User: A leucine between a serine and a proline marks a loop on this target, an Ig-like domain-containing protein from an unclassified Erwinia.

The target sequence: QVDDLEVAADGLSITGTGEPGASITVRDADGNVISLPGTVVGEDGNFTVSLNIPQTNGETLSVTQTDEAGNPSDPATVDAGDTTPPAQVDDLEVAADGLSITG

The starting nanobody: QVQLVESGGGSVQAGGSLRLSCAASGVIDNIYSMGWFRQAPGKQREFVAAIDVKKRRPYYADSVKGRFTITRDNAKNTMYLQMDSLKPEDTAVYYCNANVQYEDGEAEFYWGQGTQVTVSS

Structure prediction before any mutation:
Amino acid sequence: QVDDLEVAADGLSITGTGEPGASITVRDADGNVISLPGTVVGEDGNFTVSLNIPQTNGETLSVTQTDEAGNPSDPATVDAGDTTPPAQVDDLEVAADGLSITG
Amino acid sequence: QVQLVESGGGSVQAGGSLRLSCAASGVIDNIYSMGWFRQAPGKQREFVAAIDVKKRRPYYADSVKGRFTITRDNAKNTMYLQMDSLKPEDTAVYYCNANVQYEDGEAEFYWGQGTQVTVSS
Repeated sequence: QVDDLEVAADGLSITGTGEPGASITVRDADGNVISLPGTVVGEDGNFTVSLNIPQTNGETLSVTQTDEAGNPSDPATVDAGDTTPPAQVDDLEVAADGLSITG
Repeated sequence: QVQLVESGGGSVQAGGSLRLSCAASGVIDNIYSMGWFRQAPGKQREFVAAIDVKKRRPYYADSVKGRFTITRDNAKNTMYLQMDSLKPEDTAVYYCNANVQYEDGEAEFYWGQGTQVTVSS
């Protein structure tokens, strides 16, 4: 139901589009809600939702929008970014396993 | 319900240290994570650090990594933020946060009252 999902490089927000007035909920791969409350899709159809824990290891996240009557959408998924190169720490086995990243 | 009480804020010179505390009480068994956010005048609230309670895994914003350490005392249900090598840009009101997950899939977020940290050059 939501669309155009993109996880910020720092893993602390998600942008996307949805139904104006709907509330946004993000769940991590374990099903726990990680979105800060109060995010509503704007009148232009855009939203930015903040997360309470960074998601920077390629995790698959689930995003739903819920209208004012309480009807949730089917979830859309987005993968957290591959923004954490191993240059800062000594034993990371994180590989950049995304294809190409434009930009 | 969960109550969060912050303490430990204050004023220090750049390069100094402070330790913030956040004591949690009430119905605390369902806390999934706890963390710290901060807000400087005229800026948006930003993430500082968090800890996943069950996995005991800490997370840090890039701006504080290596200088701040988050820990939790499970017996006292108290989270700490040790802040070392403080810089003037760390000046802000720091808010403690708890993310509570319920069995029905709902979540609730609780916030402390905030504690001021001022770092002068």

How do they meet?

Advisor: All structures and binding effects here are computed, not measured, and numbering is sequential along each chain. The binder's CDR3 lies along the target's Asn32 to Pro37, including that leucine, Leu36. CDR1 reaches target Asp28 and Asn52, while CDR2 covers target Ile53 and Pro54 and forms a salt bridge with Asp30.

User: How does the binder edit Phe109Trp, in CDR3, alter the interaction?

Advisor: The predicted interaction is diminished. Phe109 rests against the target's Ser35, Leu36, Pro37 and Asn52. The larger tryptophan yields no reliable pose, so contacts cannot explain the loss. The starting design remains the current lead.

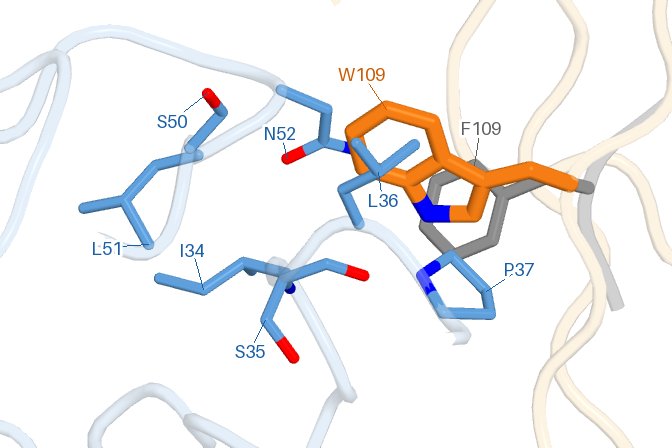
Phe109Trp near target Ser35, Leu36 and Pro37, with the old side chain gray, the new one orange and target residues blue. The close-ups each come from a single predicted structure, whose polar contacts are dashed; the text counts only contacts that most of the models share.

User: Would Tyr59Phe + Gln101Phe bind any differently?

Advisor: Yes, far more weakly, by prediction. Tyr59, in CDR2, covers target Ile53 and Pro54. Gln101, in CDR3, touches target Asn32 and hydrogen-bonds to the Val33 backbone, which a phenylalanine side chain cannot do. That may matter, but the pose is uncertain and neither edit is isolated.

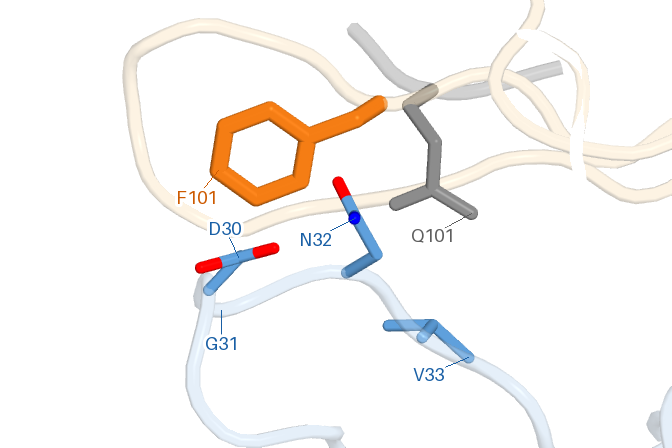
Gln101Phe beside target Asn32 and Val33.

User: With Phe109Met, would the binder hold on more firmly?

Advisor: No, it is expected to hold far less firmly, with no dependable pose. Methionine is hydrophobic but flexible, and may lack the flat face that phenylalanine offers target Leu36 and Pro37.

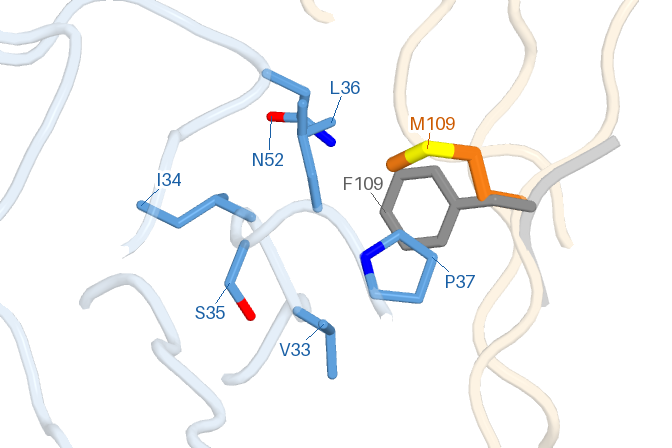
Phe109Met near target Leu36, Pro37 and Asn52.

User: What does Phe109Asp do to recognition?

Advisor: Predicted recognition suffers badly, and the binder cannot be placed with confidence. A short, charged side chain plausibly makes a poor partner for the target's nonpolar Leu36 and Pro37.

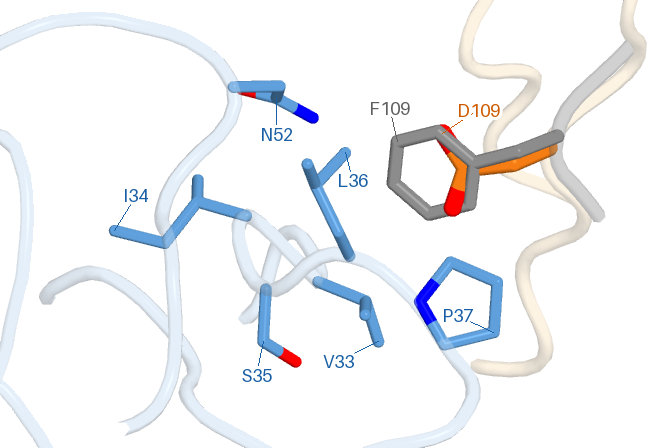
Phe109Asp near target Ser35, Leu36 and Pro37.

User: After Gly105Ile + Ala107Met, both in CDR3, does binding go down?

Advisor: Yes, predicted binding drops sharply. Gly105 hydrogen-bonds through its backbone to target Arg27, and Ala107 sits against target Val33. Larger side chains may crowd this region, but no clear pose emerges, and either edit could be responsible.

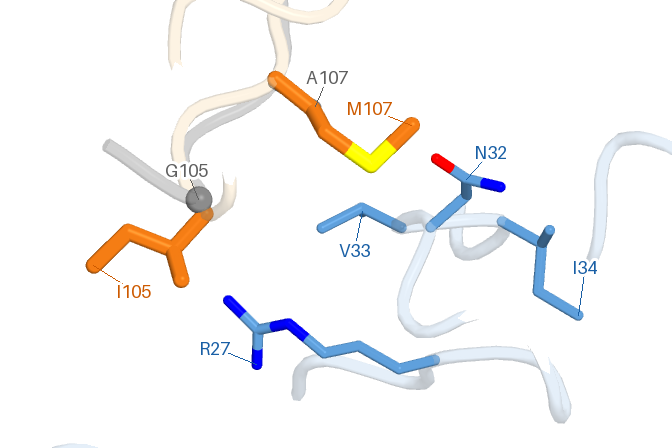
Gly105Ile + Ala107Met laid onto the earlier design's pose, near target Arg27 and Val33.

User: Is Gln101Asn + Phe109Trp a gain, a loss or neutral?

Advisor: A predicted gain, making this candidate the current lead. Trp109 keeps phenylalanine's contacts, reaches target Ser50 and Leu51, and hydrogen-bonds to the target's Ser35 backbone, as its ring NH allows. The shorter Asn101 keeps the bond to the target's Val33 backbone but leaves Asn32.

The pose shifts too. Binder Tyr32 gains target Ile34 and Ile53, framework Phe37 leaves target Leu36, and Gly105 loses its bond to target Arg27. Since tryptophan alone fares worse, Asn101 may help accommodate it.

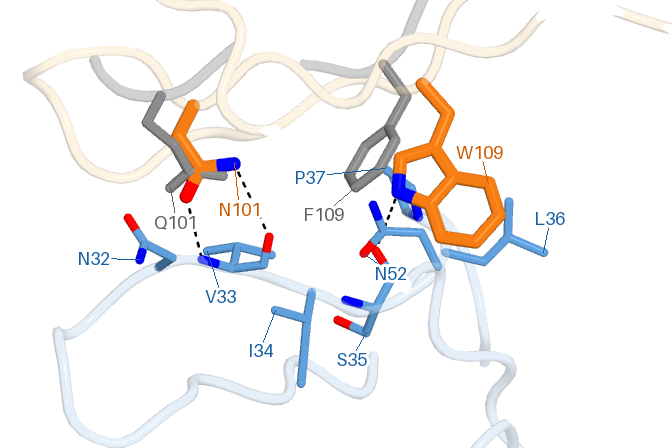
Gln101Asn + Phe109Trp along target Val33, Ser35, Leu36 and Pro37.

User: How does Gly105Ser alter the interaction?

Advisor: It weakens the modelled interaction. Gly105 now only grazes target Arg27 and Val33, and serine grazes just Arg27. Such faint contacts explain little, though the loop may need glycine's backbone freedom.

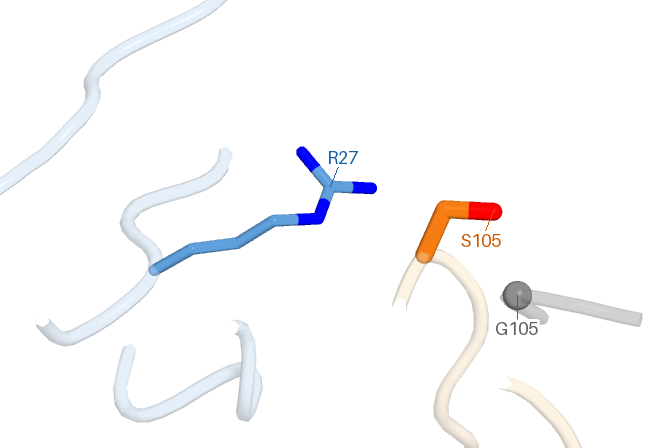
Gly105Ser near target Arg27, with the old binder laid onto the new pose.

User: Would Tyr59Trp bind differently from the current lead?

Advisor: Yes, more strongly in the prediction, so it is carried forward. Trp59 covers the same target residues, Ile53 and Pro54, while binder Tyr32 loses touch with target Ile34. No new partner explains the gain, but a broader ring may cover this nonpolar patch better.

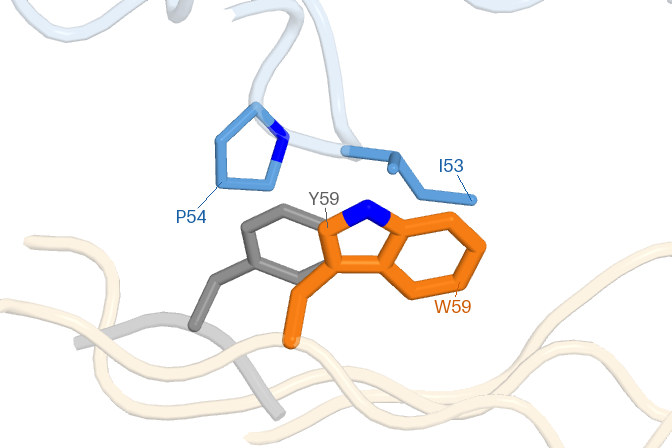
Tyr59Trp against target Ile53 and Pro54.

User: Would Tyr32Trp + Ser33Tyr, in CDR1, give a firmer hold?

Advisor: No, the predicted hold is much weaker. Binder Tyr32 hydrogen-bonds to target Asp28 and touches Asn32 and Ile53, while binder Ser33 bonds to target Asn52 and touches Ile53. Enlarging both may overfill the space, though the pose is unresolved.

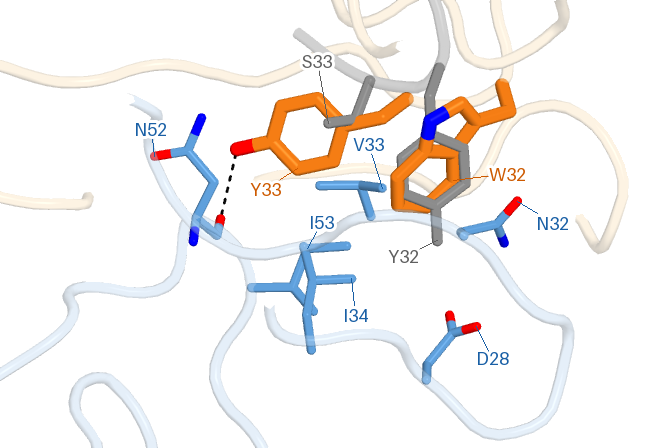
Tyr32Trp + Ser33Tyr near target Asp28, Asn52 and Ile53.

User: And how does Tyr32Trp alone affect recognition?

Advisor: Recognition is predicted to suffer. Tryptophan keeps target Asn32 and Ile53, adds Ile34, and trades the Asp28 hydrogen bond for one to the Val33 backbone. The contacts do not explain the loss, though the bulkier ring may fit awkwardly. The paired candidate's steeper fall suggests that Ser33Tyr adds harm of its own.

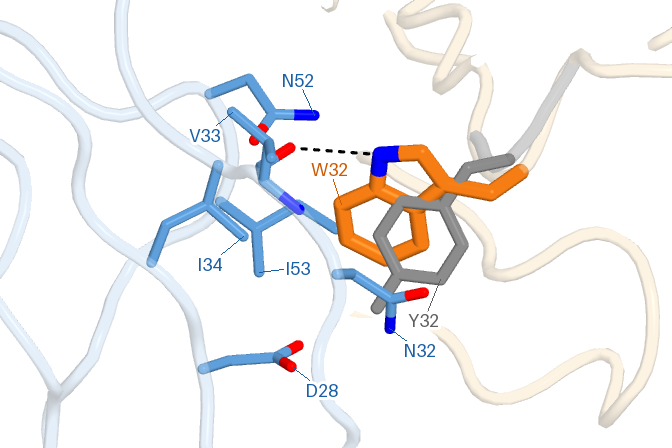
Tyr32Trp among target Asp28, Val33, Ile34 and Ile53.

User: Does binding go down after Trp109Val?

Advisor: Yes, computed binding falls steeply, with no trustworthy pose. Valine is probably too short to span the target from Ser35 to Asn52 as tryptophan does, and its side chain cannot hydrogen-bond.

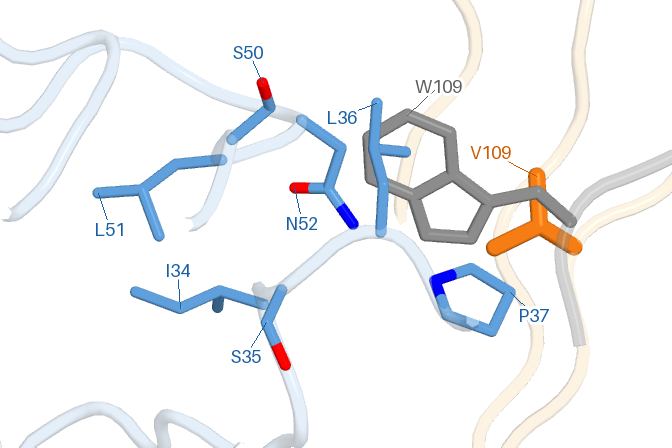
Trp109Val near target Ser35, Pro37 and Asn52.

User: How would you label Ser33Ile + Trp109Leu?

Advisor: A large predicted loss, without a settled pose. Isoleucine removes the hydroxyl suited to target Asn52, and leucine removes the ring lying against target Leu36 and Pro37. Their separate costs are unknown.

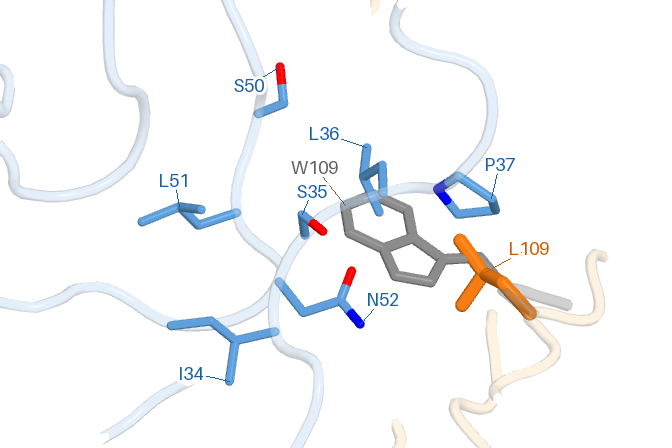
Trp109Leu near target Leu36, Pro37 and Asn52.

User: What does Tyr32Phe do to the interaction?

Advisor: The predicted interaction is enhanced, and this becomes the current lead. Phe32 gives up the hydrogen bond to target Asp28, keeps Asn32 and Ile53, and adds Ile34, while binder Ser33 slips off target Ile53. Tryptophan also reaches Ile34 yet fares worse, so the advantage may lie in a compact, nonpolar ring between the isoleucines.

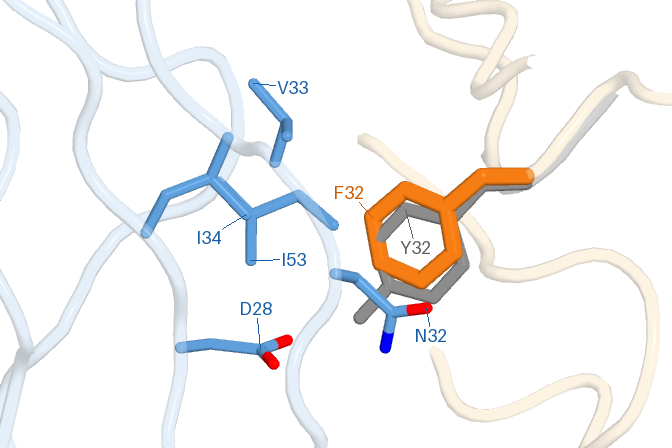
Tyr32Phe among target Asp28, Asn32, Ile34 and Ile53.

User: Would Asn101Tyr + Trp109Thr change binding?

Advisor: Yes, it is expected to be far weaker. The edits replace side chains that bond to the target backbone at Val33 and Ser35, one with something much larger and the other much smaller. No convincing pose remains to show which matters more.

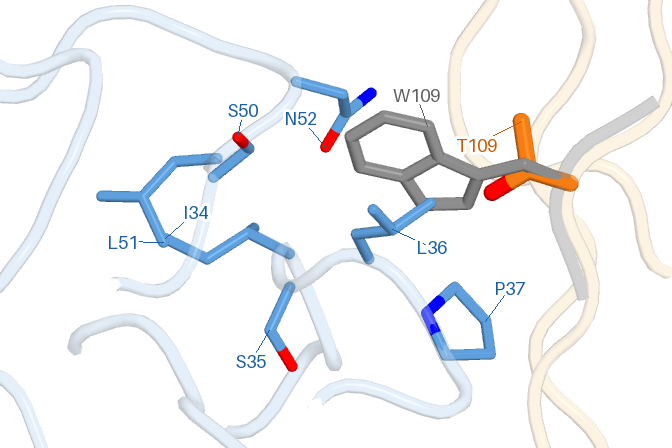
Trp109Thr laid onto the earlier design's pose, near target Ser35, Leu36 and Pro37.

User: Would going back with Trp109Phe give a firmer hold?

Advisor: No, a far looser one is predicted. Phenylalanine still touches target Ser35, Leu36, Pro37 and Asn52, but loses Ser50, Leu51 and the backbone hydrogen bond. Binder Ser33 regains target Ile53 and Asn101 gains target Asn32, without making up the difference. This isolates tryptophan's value in the current lead, probably through its reach and ring NH.

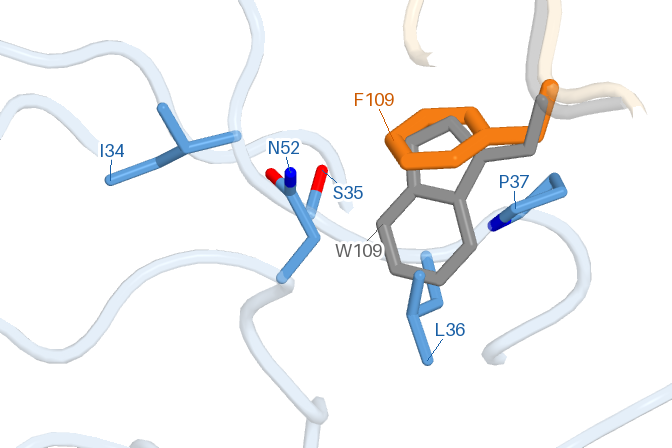
Trp109Phe near target Ser35, Leu36 and Pro37, with the old binder laid onto the new pose.

User: How does Ala107Arg affect recognition?

Advisor: Modelled recognition suffers greatly, and the placement is uncertain. Alanine's methyl group sits against target Val33. A long, positive side chain may crowd that spot or be repelled by target Arg27.

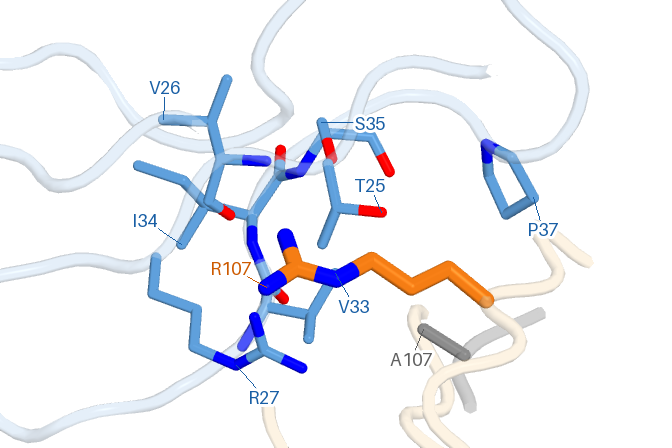
Ala107Arg laid onto the earlier design's pose, near target Arg27 and Val33.

User: Is binding lower after Asn101Thr?

Advisor: Yes, much lower by prediction, with no reliable pose. Threonine is polar too, but shorter and branched, so it may miss the target's Val33 backbone, which both asparagine and glutamine reach.

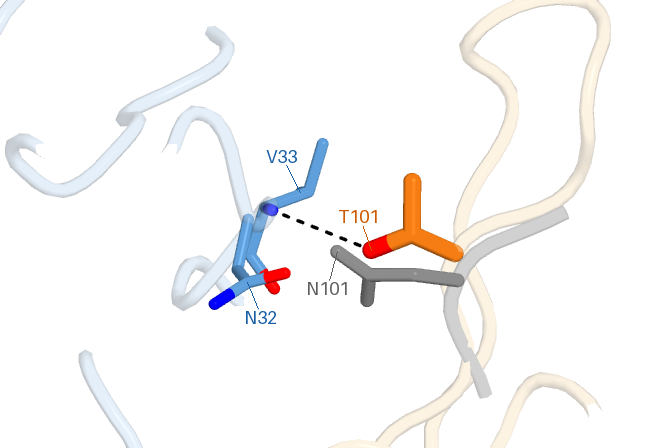
Asn101Thr beside target Asn32 and Val33.

User: Is Glu108Asn, in CDR3, a gain, a loss or neutral?

Advisor: A large computed loss. Both side chains only brush target Pro37, and binder Asn101 gains contact with target Asn32, so the contacts do not account for it. Glutamate's charge or an effect on loop shape might matter.

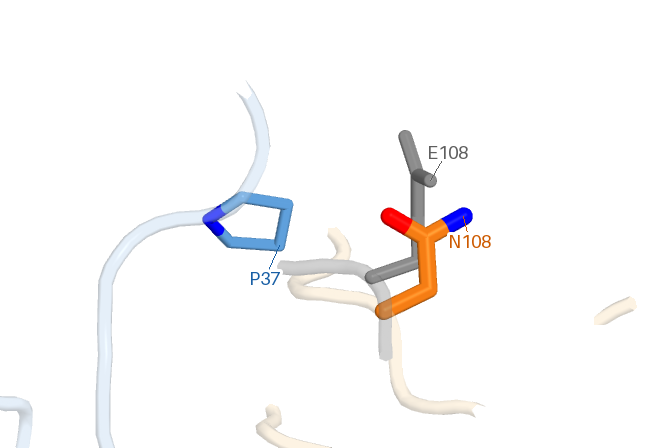
Glu108Asn beside target Pro37.

User: Which design comes out best?

Advisor: The one carrying Tyr32Phe + Tyr59Trp + Gln101Asn + Phe109Trp. It is predicted to bind far better than the start, with a confidently modelled interface.

Its sequence: QVQLVESGGGSVQAGGSLRLSCAASGVIDNIFSMGWFRQAPGKQREFVAAIDVKKRRPWYADSVKGRFTITRDNAKNTMYLQMDSLKPEDTAVYYCNANVNYEDGEAEWYWGQGTQVTVSS

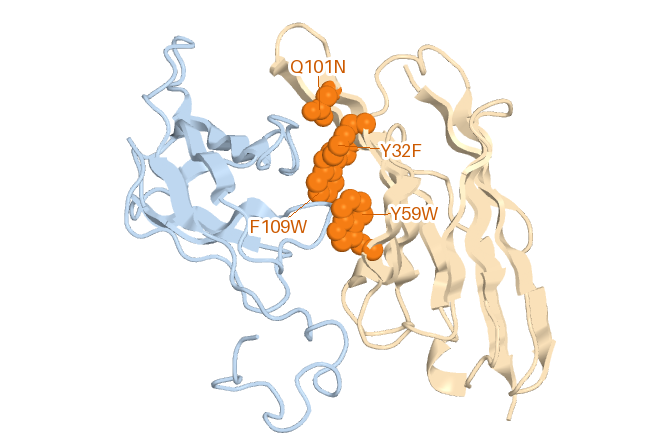
The whole final complex, with the target pale blue, the binder pale orange and side chains that differ from the start as orange spheres.

User: What does this target want from a binder?

Advisor: The predictions favor aromatic rings on its nonpolar patches and hydrogen bonds to its loop backbone. Binder position 109 does best as tryptophan, covering target Leu36 and Pro37 and bonding to Ser35, provided it comes with Asn101, which bonds to target Val33. Position 59 favors tryptophan over target Ile53 and Pro54, and position 32 favors phenylalanine against target Ile34 and Ile53.

Supporting contacts in the best model join binder Ser33 to target Asn52, Gly105 to target Arg27, and Ala107 to target Val33. Never edited are binder Phe47 against target Leu12 and Pro54, Lys55 paired with target Asp30, and Asn99 bonded to target Val33 and Asn52.

The predictions argue against non-aromatic residues at binder position 109, tryptophan at 32, threonine at 101, larger side chains at 105 or 107, and asparagine in place of Glu108. Bulk at 33 or 101 also looks unfavorable, though it appears only alongside other edits.